Client: This site is rich in leucines and set mostly in loops. How does a helical binder cover that greasy surface while satisfying the polar backbone running through it?

Consultant: That is the problem posed by this DUF1499 domain-containing protein from Prochlorothrix hollandica. Nonpolar side chains tend to favor burial, but polar groups buried alongside them need partners to replace water. Every structure and outcome here is computed, and none has been confirmed by experiment.

Client: The target sequence is: MFLKLSGQRPTNLGVTKGQLAPCPSSPNCVSSQADSSDAVHYIAPLALNGIKAGAAIAQLQAIIAALPRTTVIEASKTYLYVEFTSQLLGYVDDVEFFVDNKAKAVQVRSASRLGQSDLGVNRKRIETIRRQFTPGS

The starting minibinder, with 70 residues and three helices, is: ETKLEILLKERKAKIEKMNEEELEFSKKEAKLKLKDAQKKNPDPHNPKIVFYKKVIKMIEERLKELKKKQ

Computed backbone of the complex, before any changes:
């Protein structure tokens, strides 16, 4: 009997009409496009600070390459999708970055595939990346 | 050798390389996943339940070993 600890890769990810997928009701998801009053799911986007989309994606890839247990799934000039795998149990968080020129920001979504609680990992991950992407902000 | 036994052997190898802080976090994570698995399918023979319980035991045994060396 096979155990599926990582879960199946979602089929609803990506950008549709300028939007990343919404967070489900479970608290193991953060999104910069969630309602800013939704303290459970909302997280601030990354400030673009005038750099071009391709440069922003390249910087994010460099930051992610220095983080443990990451796999880049998709990368383009405006979009980056990365899987983060837990150290022991093999659970996967799906992390997306979308350069939103209208908002002058990088929109983010970080979500666990399975379960309810993530022990704050998805939020902490985005804040770690923010510090390296826009130090001092 | 069963697939469960193979997965447990792989986890034991990882546990042997982890420090106390990493083990404590992983134990907390495993307990939450056990609770989630029980809620979804409470059958005690559920392979996820069996797996998480055994992993938690391995973590606890390793923590005891590390604390003896202090």
């Amino acid at each position: 009997m096979f155990l599926k600890l990582s879960g199946q890769r979602p089929t609803n990810l990506g950008v549709t009409k300028g939007q990343l997928a919404p967070c489900p009701s479970s608290p193991n998801c953060v999104s910069s496009q969630a309602d800013s009053s939704d303290a459970v799911h909302y997280i601030a986007p990354l400030a673009l600070n005038g750099i071009k989309a391709g440069a922003a994606i390249a910087q994010l890839q460099a930051i992610i390459a220095a983080l443990p247990r990451t796999t880049v799934i998709e990368a383009s000039k405006t979009y980056l999708y990365v899987e983060f795998t837990s150290q022991l149990l093999g659970y996967v968080d799906d992390v997306e970055f979308f350069v939103d020129n209208k908002a002058k920001a990088v929109q983010v979504r970080s979500a666990s595939r399975l379960g309810q609680s993530d022990l704050g990992v998805n939020r902490k991950r985005i804040e770690t990346i923010r510090r390296q992407f826009t130090p001092g902000s | 050798e069963t697939k469960l036994e193979i997965l447990l052997k792989e986890r034991k190898a990882k546990i042997e390389k982890m420090n106390e802080e990493e083990l404590e976090f992983s134990k907390k994570e495993a307990k939450l996943k056990l609770k989630d698995a029980q809620k979804k399918n409470p059958d005690p023979h559920n392979p996820k339940i069996v797996f998480y319980k055994k992993v938690i035991k391995m973590i606890e045994e390793r923590l005891k070993e590390l604390k003896k060396k202090q």

In the binder's third helix, Y52 packs against target L89 and Y91 and hydrogen-bonds to Y91. What does Y52→F do?

Consultant: It is predicted to boost binding, and this mutant becomes the working design. Phenylalanine keeps both packing contacts without the hydrogen bond. The hydroxyl may cost more to bury than its bond repays.

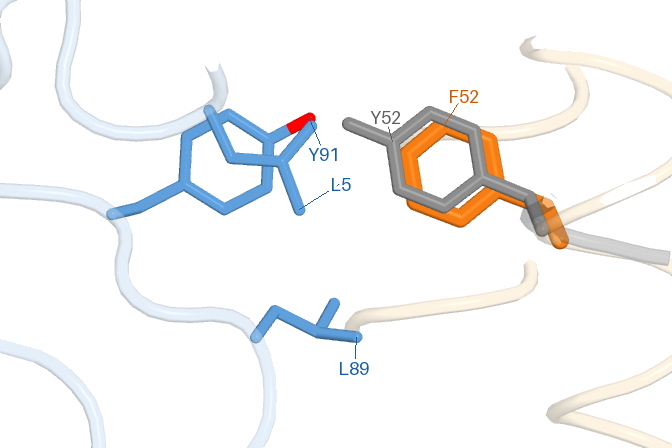
Y52→F beside target L5, L89 and Y91, with the old side chain gray, the new one orange and target residues blue. The close-ups each come from a single predicted structure, whose polar contacts are dashed; the discussion ignores those that don't recur across predictions.

Client: Binder L7 in the first helix rests on target L3, and K33 in the second on target Y91. What about L7→M + K33→H?

Consultant: The pair comes out ahead in the prediction and is carried forward. The flexible methionine reaches target M1 as well as L3, while histidine packs on Y91 and hydrogen-bonds to it. Either could account for the gain.

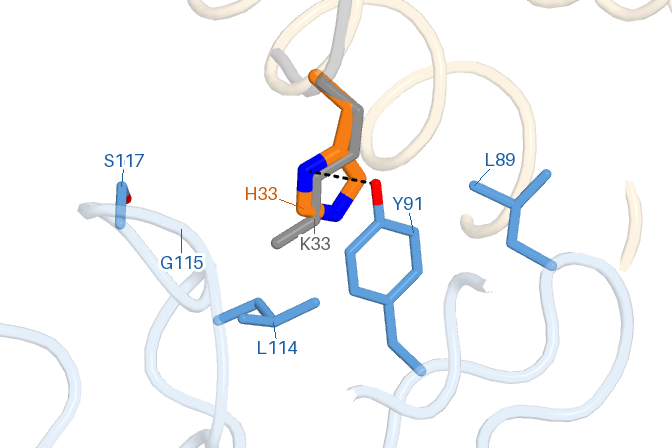
K33→H with target L89, Y91, L114, G115 and S117.

Client: Binder F52 lies against target L89 and Y91. Suppose we make F52→H?

Consultant: That is predicted to boost binding, so histidine joins the working design. It gives up L89 but packs and hydrogen-bonds with Y91, and binder M7 gains contact with target L5. Tyrosine also bonded to Y91, so the advantage probably lies in offering that bond from a smaller ring.

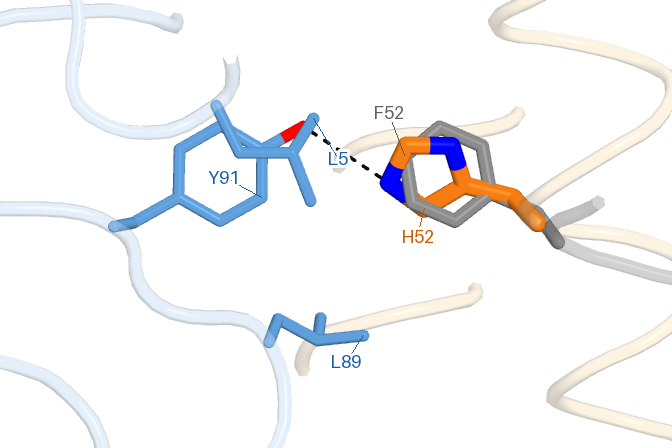
F52→H with target L5, L89 and Y91.

Client: I6, in the binder's first helix, has no steady contact with the target. What happens with I6→R?

Consultant: The prediction hardly moves, and I6 stays. Arginine finds no lasting partner either, which probably explains why the added charge matters so little.

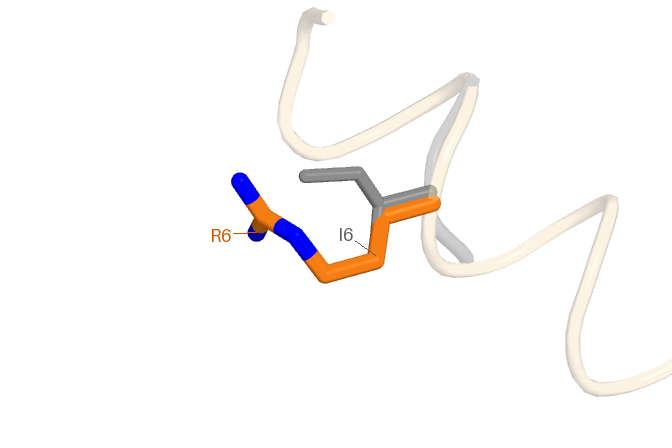
I6→R, with no target residue close enough to draw.

Client: One turn along, binder E10 also lacks a steady contact. And E10→T?

Consultant: Predicted binding is about the same, so the working design keeps E10. Threonine likewise stays clear of the target.

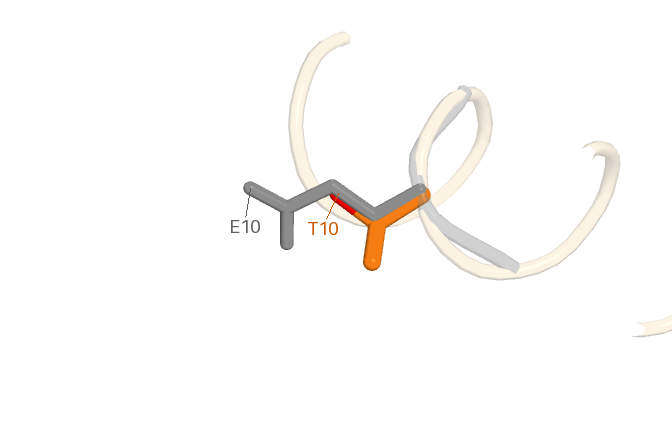
E10→T, with no target residue within drawing range.

Client: Binder K14 packs on target L88, while E22 in the second helix packs and hydrogen-bonds with target Q87. How does K14→R + E22→D fare?

Consultant: It comes out level in the prediction and is not kept. Arginine adds a hydrogen bond to the L88 backbone. The shorter aspartate still touches Q87 but loses its bond, and binder E29 loses one to target S86. Gains and losses may cancel.

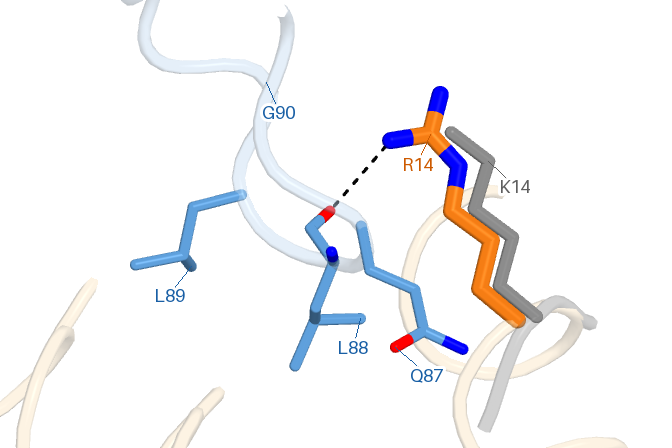
K14→R with target Q87, L88, L89 and G90.

Client: Consider R11→P + E22→D + K40→E + H52→L. Binder R11 packs on target L88 and hydrogen-bonds to the backbone of L88 and L89. E22 bonds to target Q87, H52 to target Y91, and K40 has no steady partner.

Consultant: This mutant falls far behind in the prediction and is dropped. The hydrogen bonds from positions 11, 22 and 52 all vanish. P11 only grazes target L88, as L52 does L89 and Y91, and E40 does Q116. Binder K14 and D36 gain bonds to the target backbone, apparently too little compensation. No single mutation can be blamed.

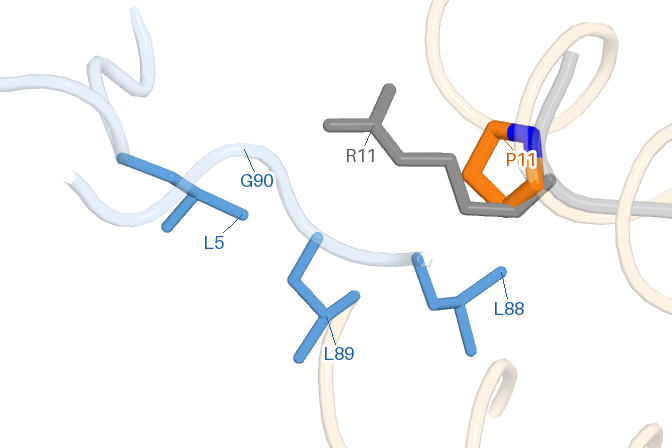
R11→P with target L5, L88, L89 and G90.

Client: What of K28→E + E29→D + H33→L + P47→G? Binder E29 bonds to target S86 and packs on L89, and H33 sits on target Y91. Binder K28 just brushes target L119, and P47 target F2 and L3.

Consultant: Together they are predicted to diminish binding severely, and are discarded. The binder cannot be placed reliably, so there are no new contacts to interpret. Shortening E29 and removing the H33 ring are plausible causes, but neither is isolated.

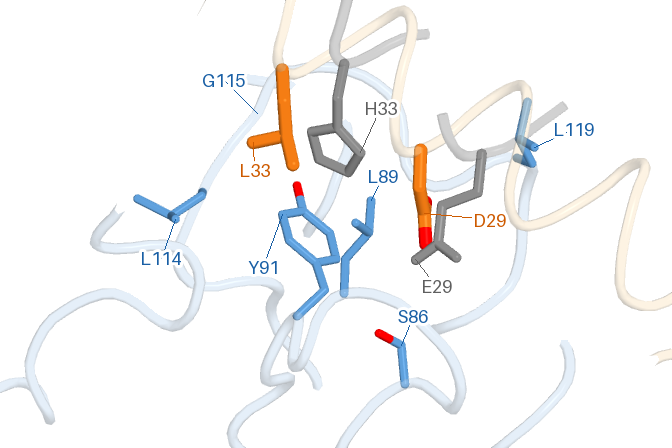
E29→D + H33→L with target S86, L89, Y91, L114, G115 and L119.

Client: Late in the binder's third helix, L63 makes no regular target contact. Does L63→I matter?

Consultant: Not appreciably in the prediction, and L63 remains. Isoleucine is similarly sized and nonpolar, and it too stays off the interface.

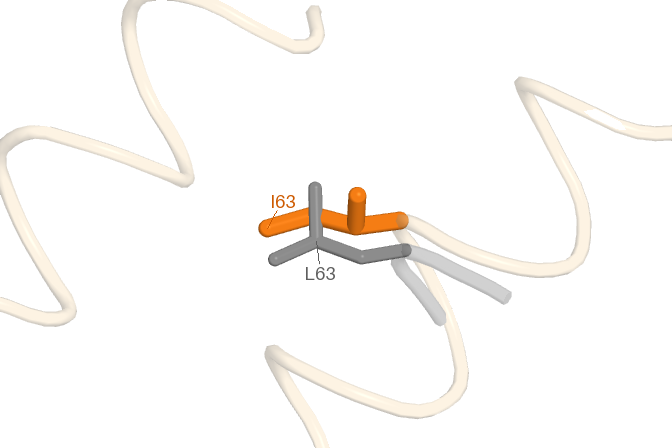
L63→I, with no target residue near enough to show.

Client: What about R11→P alone, at the binder arginine that packs on target L88 and bonds to the L88 and L89 backbone?

Consultant: It is predicted to diminish binding, so arginine stays. Proline packs on L89 but has no hydrogen-bond donor, and it may distort the first helix. Binder M7 loses target L5 and E29 loses L89. New contacts from binder K14 to the target Q87 backbone and binder V55 to L89 seem insufficient. The setback is smaller than with the earlier four mutations, suggesting the other three added harm.

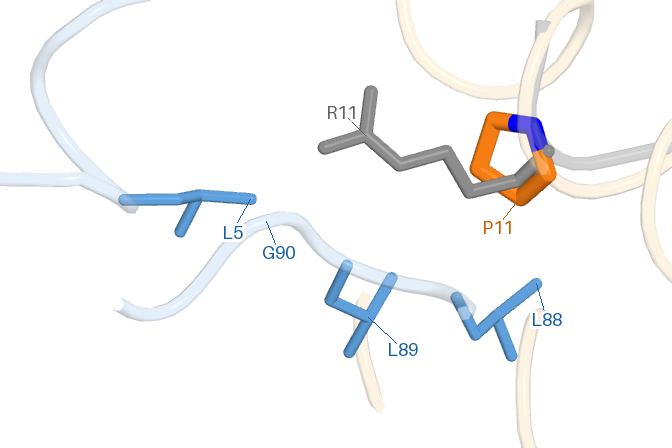
R11→P on its own, with target L5, L88, L89 and G90.

Client: In the binder's third helix, F51 packs among target L3, L5 and L89. What does F51→Y give?

Consultant: A mutant that comes out far behind in the prediction and is set aside. No dependable binding arrangement emerges, so the reason is conjecture: the added hydroxyl may find neither room nor a polar partner among three leucines.

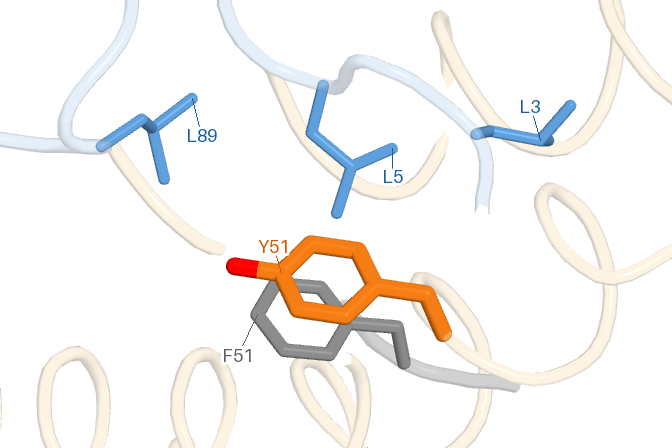
F51→Y with target L3, L5 and L89.

Client: Binder E22 touches target Q87 and hydrogen-bonds to it. How about E22→L?

Consultant: That is predicted to diminish binding sharply, and glutamate is retained. Leucine packs on Q87 without bonding, while binder M18 loses Q87 and E29 loses its bond to target S86. Aspartate lost both of those hydrogen bonds with little net effect, albeit alongside K14→R, so lost bonds may not be the whole explanation. This spot seems to favor a polar or acidic group.

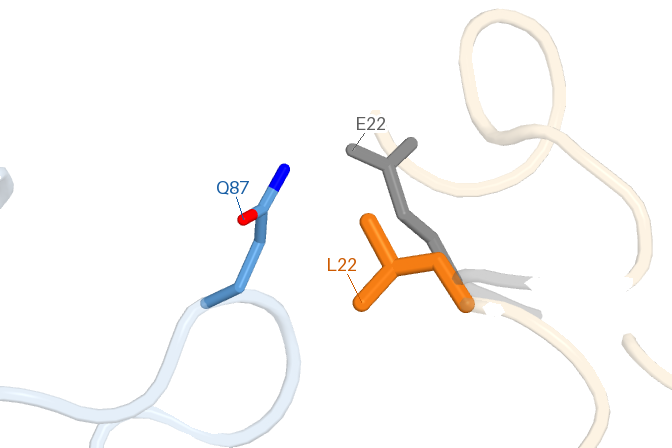
E22→L with target Q87.

Client: Take K3→E + R11→P + E20→I + E61→K. Binder K3 rests on target F2, R11 holds the backbone of target L88 and L89, and binder E20 and E61 have no steady contacts.

Consultant: The combination comes out behind in the prediction and is not adopted. Binder E3 still meets F2, I20 and K61 remain off the interface, and P11 only skims L88 and L89. The surrounding contacts shift as with R11→P alone, so proline could well explain the loss.

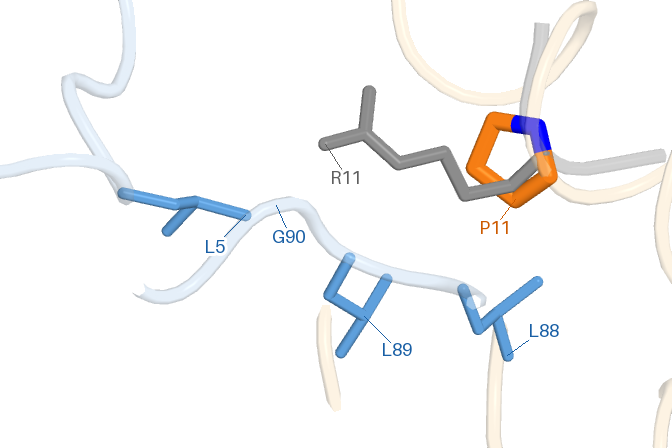
R11→P in the combined mutant, with target L5, L88, L89 and G90.

Client: Returning to binder F51, amid target L3, L5 and L89, what does F51→T do?

Consultant: A large drop in binding is predicted, so phenylalanine stays. Threonine reaches only L3. Binder M7 loses target L3 and L5, and R11 loses its bond to the L89 backbone, although binder E29, H33 and V55 pick up packing contacts. Taken with tyrosine, this suggests the site needs a side chain both bulky and wholly nonpolar.

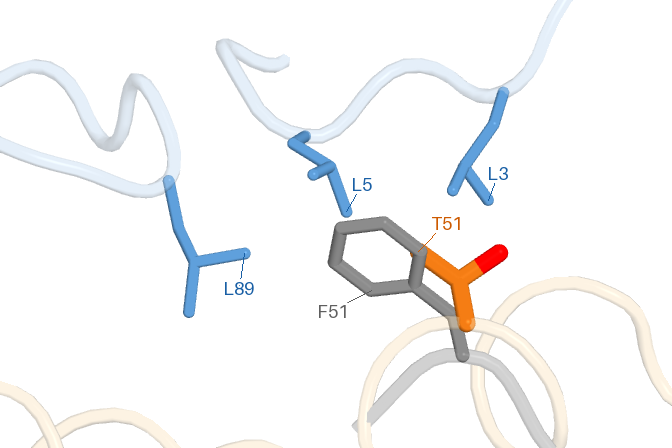
F51→T with target L3, L5 and L89.

Client: In the binder's first helix, L4 packs on target F2 and K14 on target L88. What follows from L4→G + K14→E?

Consultant: The pair is predicted to diminish binding and is left out. Glycine loses F2, glutamate still packs on L88, and binder M7 slips off target L5. Glycine may loosen the helix, or the negative charge may sit poorly near backbone carbonyls; this mutant cannot separate the two.

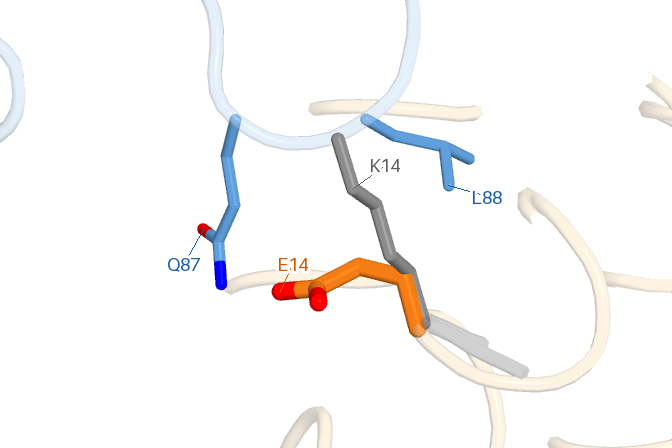
K14→E with target Q87 and L88.

Client: In the working design, second-helix D36 makes only glancing contact with target G115 and Q116. And D36→E?

Consultant: It finishes about even in the prediction, so D36 stays. The longer side chain packs on both residues and hydrogen-bonds to the backbone of target Q116 and S117. The contacts don't explain why this brings no gain.

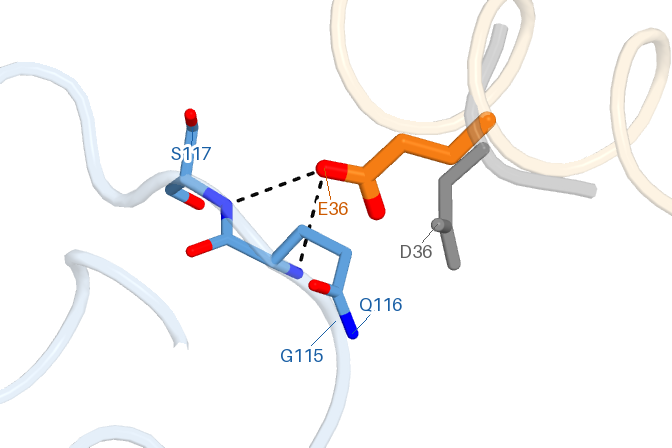
D36→E with target G115, Q116 and S117.

Client: Binder F25, also in the second helix, covers target L119 and V121. What about F25→H?

Consultant: Predicted binding is essentially unchanged, and F25 is kept. Histidine makes only faint contact with either residue, suggesting that close packing on this patch contributes little.

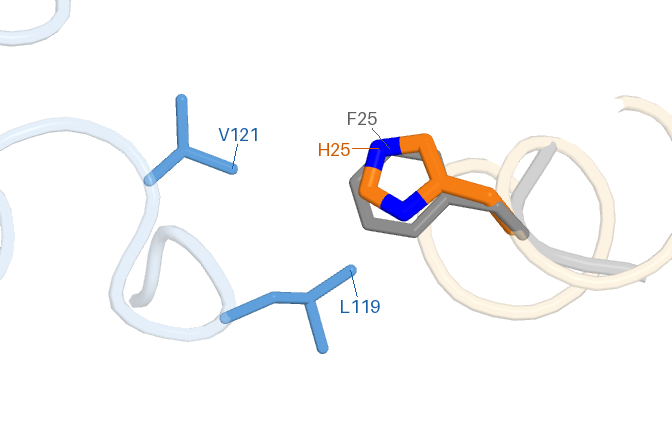
F25→H with target L119 and V121.

Client: Nearby, binder K28 lightly touches target L119. Does K28→R change anything?

Consultant: The prediction shows no clear difference, so lysine remains. Arginine packs more fully on L119, again hinting that extra contact there is worth little.

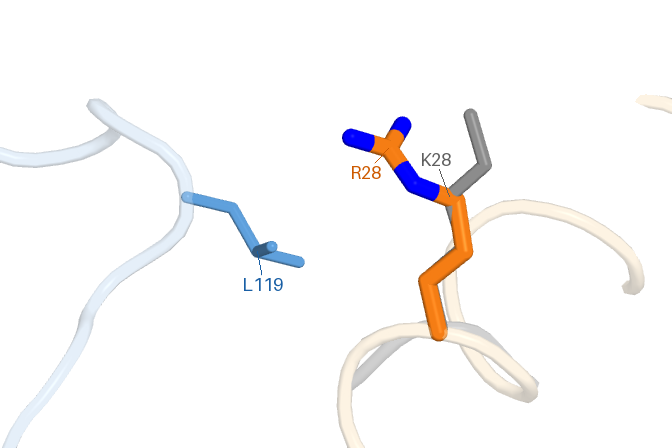
K28→R with target L119.

Client: How does K14→R + L32→A + P47→L + K69→A fare? Binder K14 packs on target L88, and L32 on target S117 and L119. Binder P47 grazes target F2 and L3, and K69 has no steady contact.

Consultant: This mutant comes out ahead in the prediction and becomes the working design. R14 keeps its packing and adds a hydrogen bond to the L88 backbone. A32 only brushes S117, L47 skims target M1 and L3, A69 stays off the interface, and binder D36 settles against target G115. The arginine bond may help, as might replacing a helix proline, but no mutation can take sole credit.

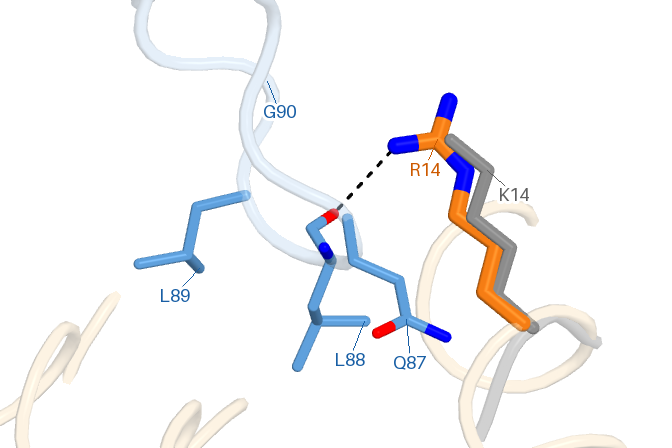
K14→R in this combination, with target Q87, L88, L89 and G90.

Client: Which design is best overall?

Consultant: That one, which comes out far ahead of the start in the prediction and has a confidently modelled interface. It carries L7→M + K14→R + L32→A + K33→H + P47→L + Y52→H + K69→A.

Its sequence is: ETKLEIMLKERKARIEKMNEEELEFSKKEAKAHLKDAQKKNPDPHNLKIVFHKKVIKMIEERLKELKKAQ

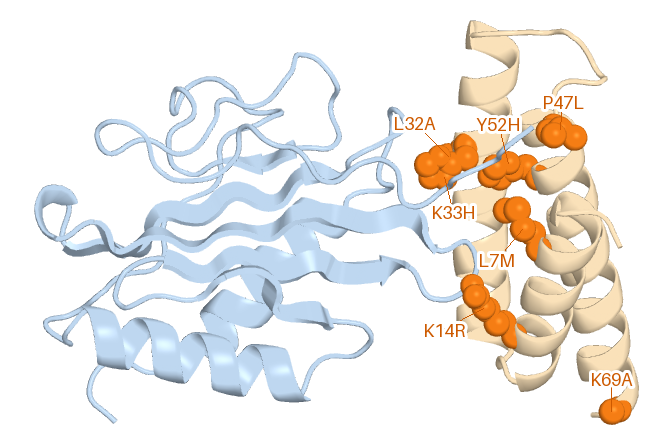
The final complex, with the target pale blue, the binder pale orange and side chains that differ from the start as orange spheres.

Client: So what does this target want from a binder?

Consultant: The predictions favor gripping the target's S86 to Y91 stretch through both its side chains and its backbone. Binder I15, M18, S26 and I59 surround target L88, while arginines at binder positions 11 and 14 hydrogen-bond to the backbone there, with firmer evidence for 11. The target's L3 and L5 suit a large nonpolar ring at binder 51, with methionine at 7 alongside. Target Y91 favors histidine at binder 52 and accommodates another at 33. Binder E22 and E29 supply polar partners for target Q87 and S86.

The predictions argue against proline at binder 11, leucine at 22, tyrosine or threonine at 51, and glycine at 4 paired with glutamate at 14. Extra contacts with target G115 to L119 bring little predicted benefit, as do the substitutions at binder positions away from the interface.